Scientist: The target is large ribosomal subunit protein bL21 from Syntrophobacter fumaroxidans.

Target sequence: MYAVLKSGGRQYEVRPGQVVKVEKLLGEVGDKVTLDQVLLFSDGTDIQVGQPVLANIAVQGQIVEQGRHRKIVIFKHKRRKDYRKKQGHRQHYTAVRVEEIVTLGQ

Starting minibinder: SFEQELVQLLIEFYDEFDPLKAMGMRREMEEAKQKTLGKFAEVRAGVEQEKDEKERQRLLKLIAQLDQAVMNAQ

The two are predicted to dock like this:
């Protein structure tokens, strides 16, 4: 069982129990969230593909972290002084624990 | 697996274009659609060789849905 969801301009394949880092969402650690931009859903047997979204499927989860990416790591012996590159791109993220992929009623 | 390859191709297609905001890029989107549909056709050729009839039909159904989603992307 998994879903492909869209959040913040990016796509994520997610499974129940997984922690996924998505682009920043409003909320605090502990908040429940529902991600409803579901592009594809598999129940393990059948797959549904959205056109472009599956309006009847949602991903429920809980925020477990609000943070920032550090894109760059290490170039050993690197001495670049172009400061724009050294600051990297610090994108904010929200880590969400995926709890359940649900079919919405109606 | 073929399923994972197909799912990845859909993700890559949507990475090039926002499925909810694909405005004003019709030529580039059409080129991306044709490229992606071509990739699905390549996977379909492999799927036709799948010996398990149930799995083959499941994957062909998936490919049909993927073709439709990509062809109808705006």

All structures and effects on binding here are computed predictions, not measurements.

Is a design changing the binder's arginine 58 to leucine worth synthesizing for tighter binding?

Colleague: Probably not; predicted binding looks unchanged. Arg58, in helix 3, only grazes target Thr45 and Ile47, and leucine likewise just brushes Thr45 and Asp46, so little seems at stake. The starting design remains the current lead.

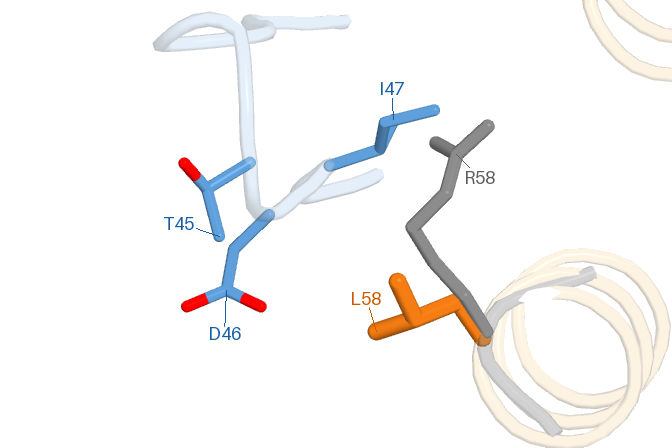
Arginine 58 (gray) to leucine (orange), with target Thr45, Asp46 and Ile47 in blue. Throughout, dashed lines are the polar contacts of just the one model drawn; some don't hold up in repeat predictions, and the text doesn't count them.

Scientist: Would glutamine 4 to glutamate, together with glutamine 68 to glutamate, change binding?

Colleague: No, essentially no difference is predicted. Position 4, in helix 1, has no lasting target contact either way. In helix 3, Gln68 rests against target Gln51, whereas glutamate hardly reaches it, and binder Ala69 loses its backbone hydrogen bond to Gln51. Neither substitution is kept.

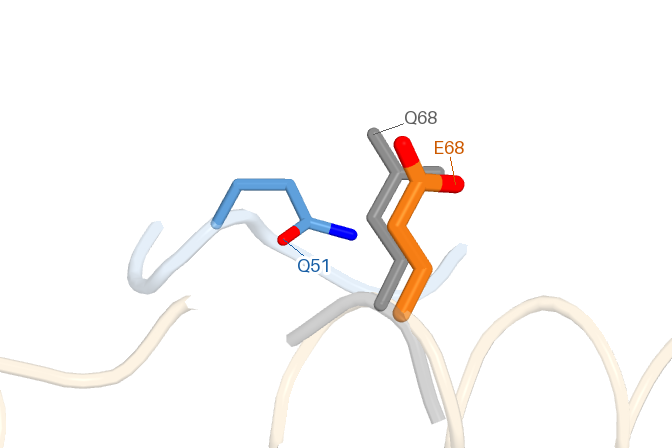
Glutamine 68 to glutamate, beside target Gln51.

Scientist: Say we change leucine 62 to phenylalanine. Gain, loss, or no real change?

Colleague: A predicted gain. From helix 3, leucine contacts only target Ile47, while phenylalanine spans Leu40, Ile47 and Val49. The larger ring probably covers this hydrophobic patch on the target's strands more fully. Binder Pro19 also picks up contact with target Leu39. This becomes the current lead.

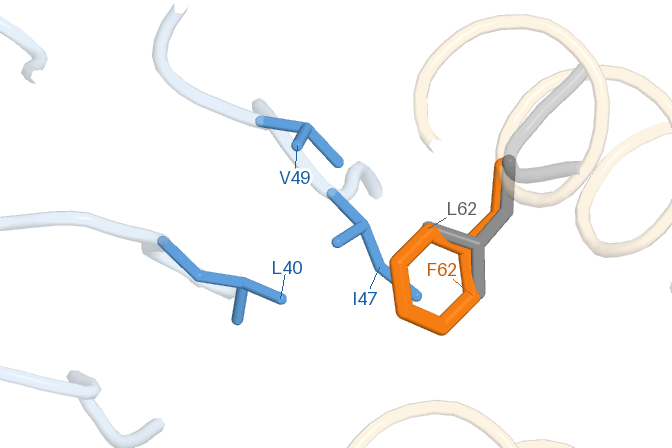
Leucine 62 to phenylalanine, with target Leu40, Ile47 and Val49.

Scientist: Does glutamate 3 to histidine make the binder less effective?

Colleague: Yes, far less effective in the prediction. Glu3, in helix 1, hydrogen-bonds to target Tyr2 and lies against both Tyr2 and Ile47. With histidine, the binder cannot be placed reliably. Perhaps the ring cannot reproduce the carboxylate's hydrogen bond.

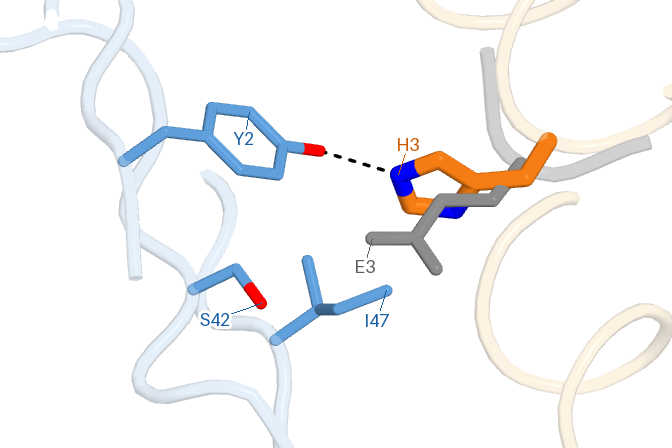
Glutamate 3 to histidine, with target Tyr2, Ser42 and Ile47.

Scientist: Rate phenylalanine 62 to tyrosine as positive, negative, or null for affinity.

Colleague: Strongly negative, by prediction. Phenylalanine sits against target Leu40, Ile47 and Val49, but tyrosine yields no dependable binding arrangement. Its added hydroxyl would plausibly be buried among hydrophobic side chains without a hydrogen-bond partner.

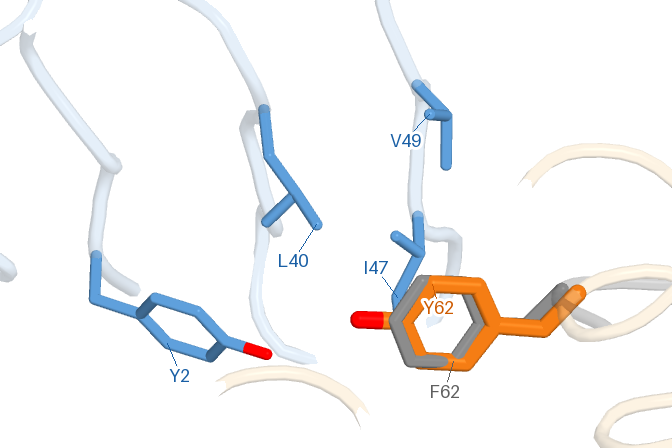
Phenylalanine 62 to tyrosine, with target Tyr2, Leu40, Ile47 and Val49.

Scientist: Which way does affinity shift with glutamate 3 to tyrosine plus isoleucine 11 to tyrosine?

Colleague: Downward; predicted affinity drops sharply. In the current lead, Glu3 bonds to target Tyr2, and Ile11, also in helix 1, contacts target Val4. The new design has no trustworthy placement. Two bulky rings may crowd this face, though the blame cannot be assigned to either alone.

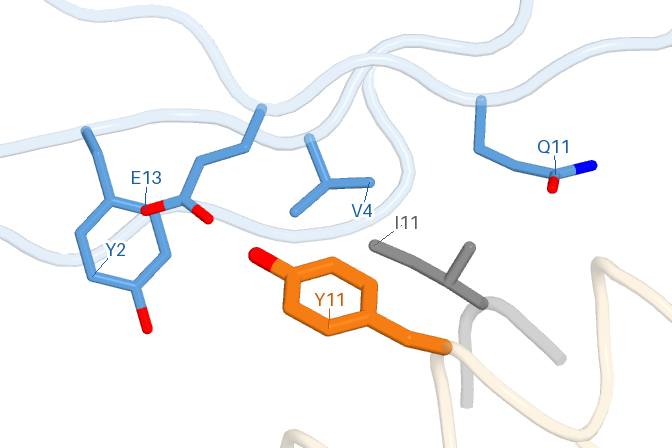
Isoleucine 11 to tyrosine, with target Tyr2, Val4, Gln11 and Glu13.

Scientist: Is alanine 69 to tryptophan worth synthesizing?

Colleague: No, it is expected to bind worse. Ala69, in helix 3, hydrogen-bonds through its backbone to target Gln51. Tryptophan instead contacts target Leu39, Val49 and Pro52 and bonds to the Gly50 backbone, but binder Pro19 loses touch with target Lys6, Leu39 and Pro52. The large ring may gain local contacts by shifting the rest of the binder.

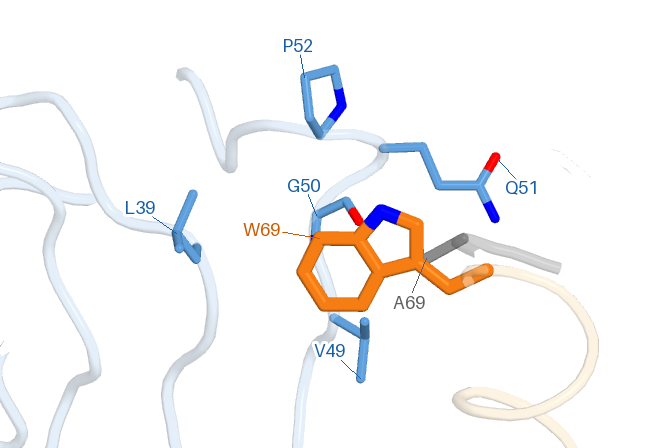
Alanine 69 to tryptophan, with target Leu39, Val49, Gly50, Gln51 and Pro52.

Scientist: Would phenylalanine 2 to tyrosine, with glutamine 68 to leucine, leave it binding any differently?

Colleague: Yes, more strongly, as modelled. The contacts don't explain why. Binder position 2 has no persistent target contact with either ring, Leu68 only skims target Gln51 where glutamine pressed against it, and binder Pro19 loses contact with target Pro52. Both substitutions enter the current lead.

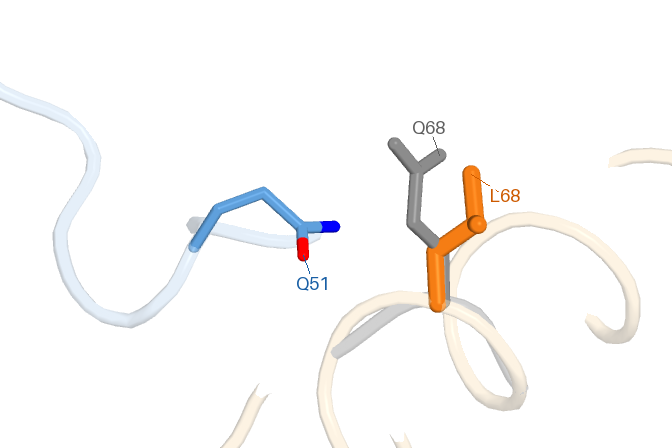
Glutamine 68 to leucine, beside target Gln51.

Scientist: Say we introduce glutamate 3 to valine and alanine 69 to serine. Gain, loss, or no real change?

Colleague: A predicted loss. Val3 still touches target Ile47 but gives up Tyr2, hydrogen bond included. Ser69 keeps the bond to target Gln51 and adds one to the Gly50 backbone, and binder Asp18 gains one to target Gln11. However, binder Val7 leaves target Tyr2, and binder Gln65 loses its bonds to the backbone of target Ile47 and Val49. The losses apparently outweigh the gains, with each substitution's share unknown.

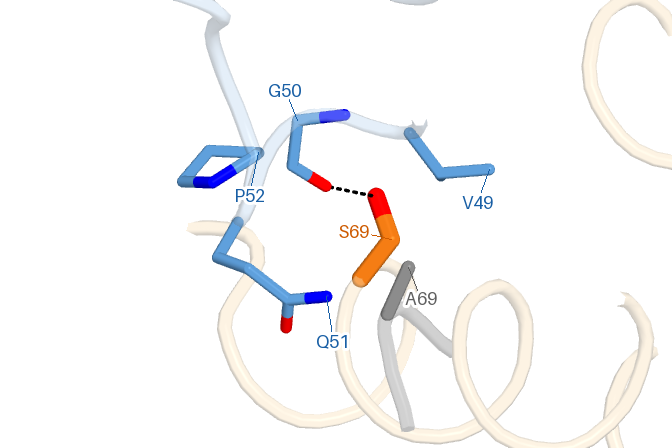
Alanine 69 to serine, with target Val49, Gly50, Gln51 and Pro52.

Scientist: Does returning phenylalanine 62 to leucine make the binder less effective?

Colleague: Yes, predicted binding is far weaker. Leucine retains target Ile47 but loses Leu40 and Val49. Binder Val7 now reaches Leu40, while binder Glu3 no longer lies against target Tyr2. This supports the idea that the patch needs phenylalanine's broad nonpolar surface.

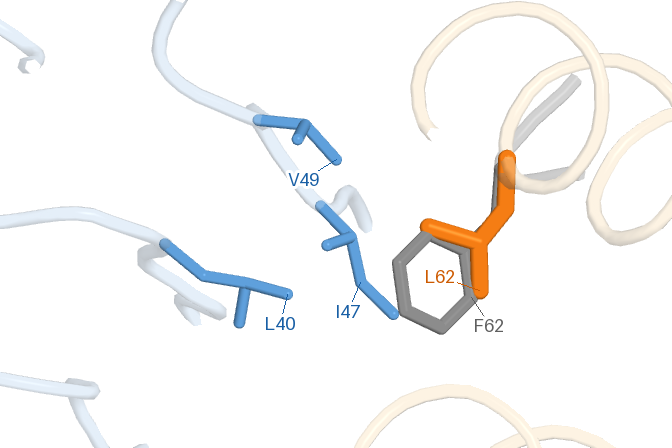
Phenylalanine 62 to leucine, with target Leu40, Ile47 and Val49.

Scientist: Is leucine 66 to lysine positive, negative, or null for affinity?

Colleague: The prediction is strongly negative. Leu66, one helical turn from Phe62, contacts target Val49. With lysine, no reliable complex emerges, probably because burying a charge against that hydrophobic patch is costly.

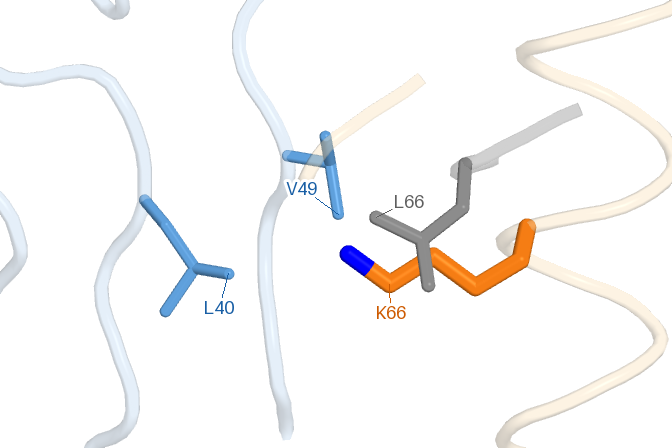
Leucine 66 to lysine, overlaid on the earlier design's pose, with target Leu40 and Val49.

Scientist: Predict the direction in which glutamate 3 to asparagine shifts affinity.

Colleague: Downward; affinity is expected to drop. Asparagine loses both the hydrogen bond and the packing with target Tyr2, and only grazes Ile47. Although polar, it is shorter and uncharged, so reach, charge or both may matter here.

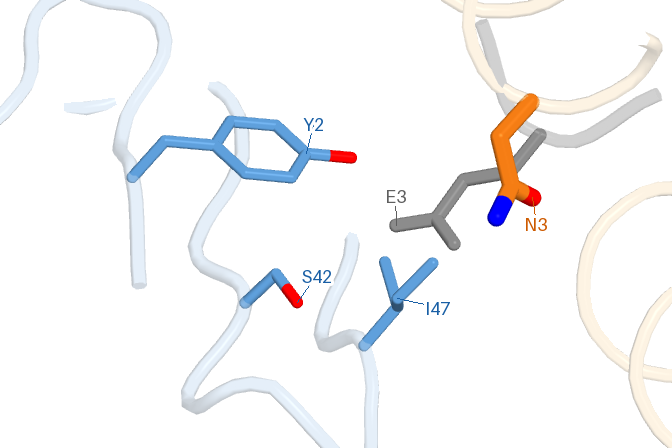
Glutamate 3 to asparagine, with target Tyr2, Ser42 and Ile47.

Scientist: Is a design returning leucine 68 to glutamine worth making for tighter binding?

Colleague: No, it is predicted to bind worse. Glutamine restores fuller contact with target Gln51, so the contacts don't account for this. Because binder Tyr2 stays in place, the comparison shows that Leu68 itself helps in this setting, conceivably through leucine's preference for helices.

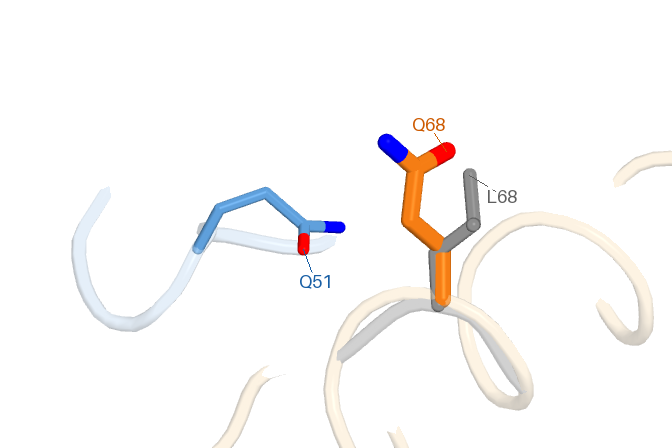
Leucine 68 to glutamine, beside target Gln51.

Scientist: Would isoleucine 11 to tryptophan leave it binding any differently?

Colleague: Yes, far more weakly, according to the prediction. Isoleucine fits against target Val4, whereas tryptophan leaves the binder's placement uncertain. The site may lack room for a large ring, which would also fit the earlier design containing Tyr11.

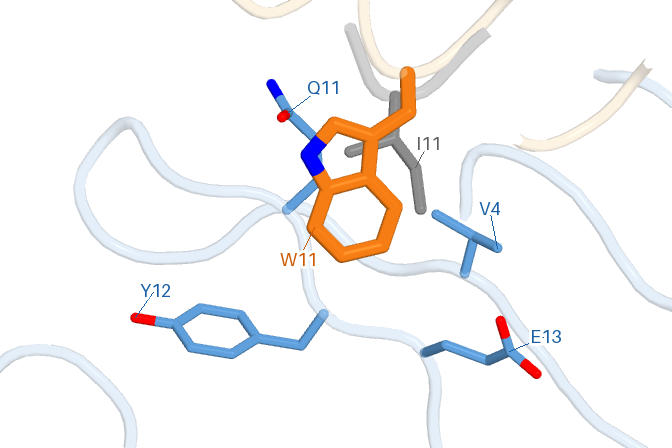
Isoleucine 11 to tryptophan, with target Val4, Gln11, Tyr12 and Glu13.

Scientist: Say we change glutamine 65 to valine. Gain, loss, or no real change?

Colleague: A loss in computed binding. Gln65, in helix 3, hydrogen-bonds to the backbone of target Ile47 and Val49, leans on Val49, and bonds through its own backbone to Gln51. Valine keeps only the Val49 packing, and binder Ala69 also loses its bond to Gln51. Glutamine's amide probably secures the strand's exposed backbone, which a nonpolar side chain cannot do.

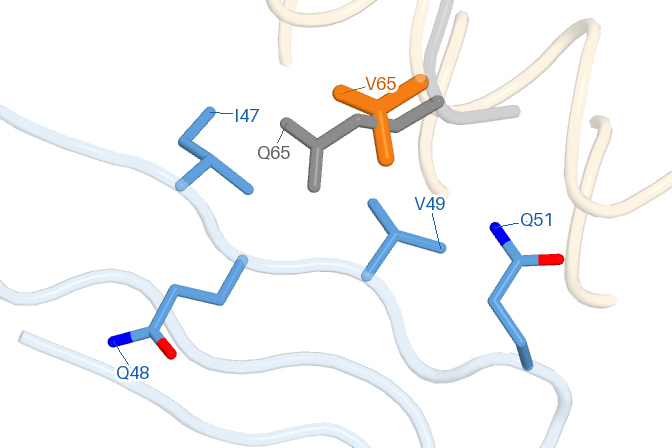
Glutamine 65 to valine, with target Ile47, Gln48, Val49 and Gln51.

Scientist: Does proline 19 to glutamate make the binder less effective?

Colleague: No, it is predicted to be far more effective. Neither residue at this helix 1 position holds a steady target contact in this comparison. Elsewhere, binder Asp15 gains a hydrogen bond from its backbone to target Gln11, and binder Arg58 gains one to the backbone of target Thr45. The benefit seems indirect: removing proline's backbone constraint may let the binder settle differently. This becomes the current lead.

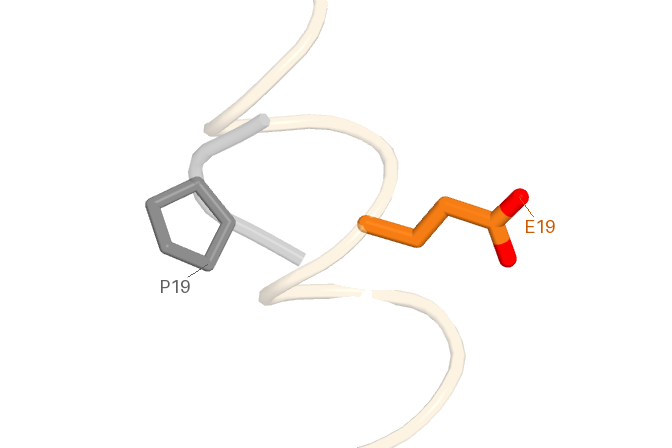
Proline 19 to glutamate, with the old binder overlaid on the new pose and no target residue near enough to draw.

Scientist: Which design is best overall?

Colleague: That last one, predicted to bind far better than the start. It carries phenylalanine 2 to tyrosine, proline 19 to glutamate, leucine 62 to phenylalanine and glutamine 68 to leucine.

Final sequence: SYEQELVQLLIEFYDEFDELKAMGMRREMEEAKQKTLGKFAEVRAGVEQEKDEKERQRLLKFIAQLDLAVMNAQ

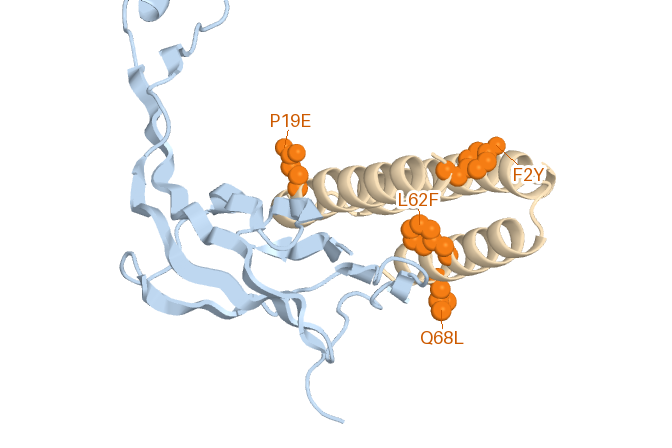
The final complex, with the target pale blue, the binder pale orange and side chains that differ from the start as orange spheres.

Scientist: What does this target want from a binder?

Colleague: The predictions favor a hydrophobic center flanked by hydrogen bonds. On helix 3, that means Phe62 across target Leu40, Ile47 and Val49, nonpolar Leu66 beside it, Gln65's amide on the strand backbone, and a small Ala69.

On helix 1, they favor Glu3 reaching target Tyr2 and a moderately sized Ile11 against target Val4. Binder Val7 meets target Tyr2, binder Tyr14 meets target Gln11 and Leu39, and binder Asp18 forms a salt bridge with target Lys6, though no design varies those three. Glu19 and Leu68 are favored despite little or no direct contact.

The predictions argue against a hydroxyl or the smaller leucine at 62, lysine at 66, large rings at 11 or 69, and giving up the hydrogen bonds of Glu3 or Gln65.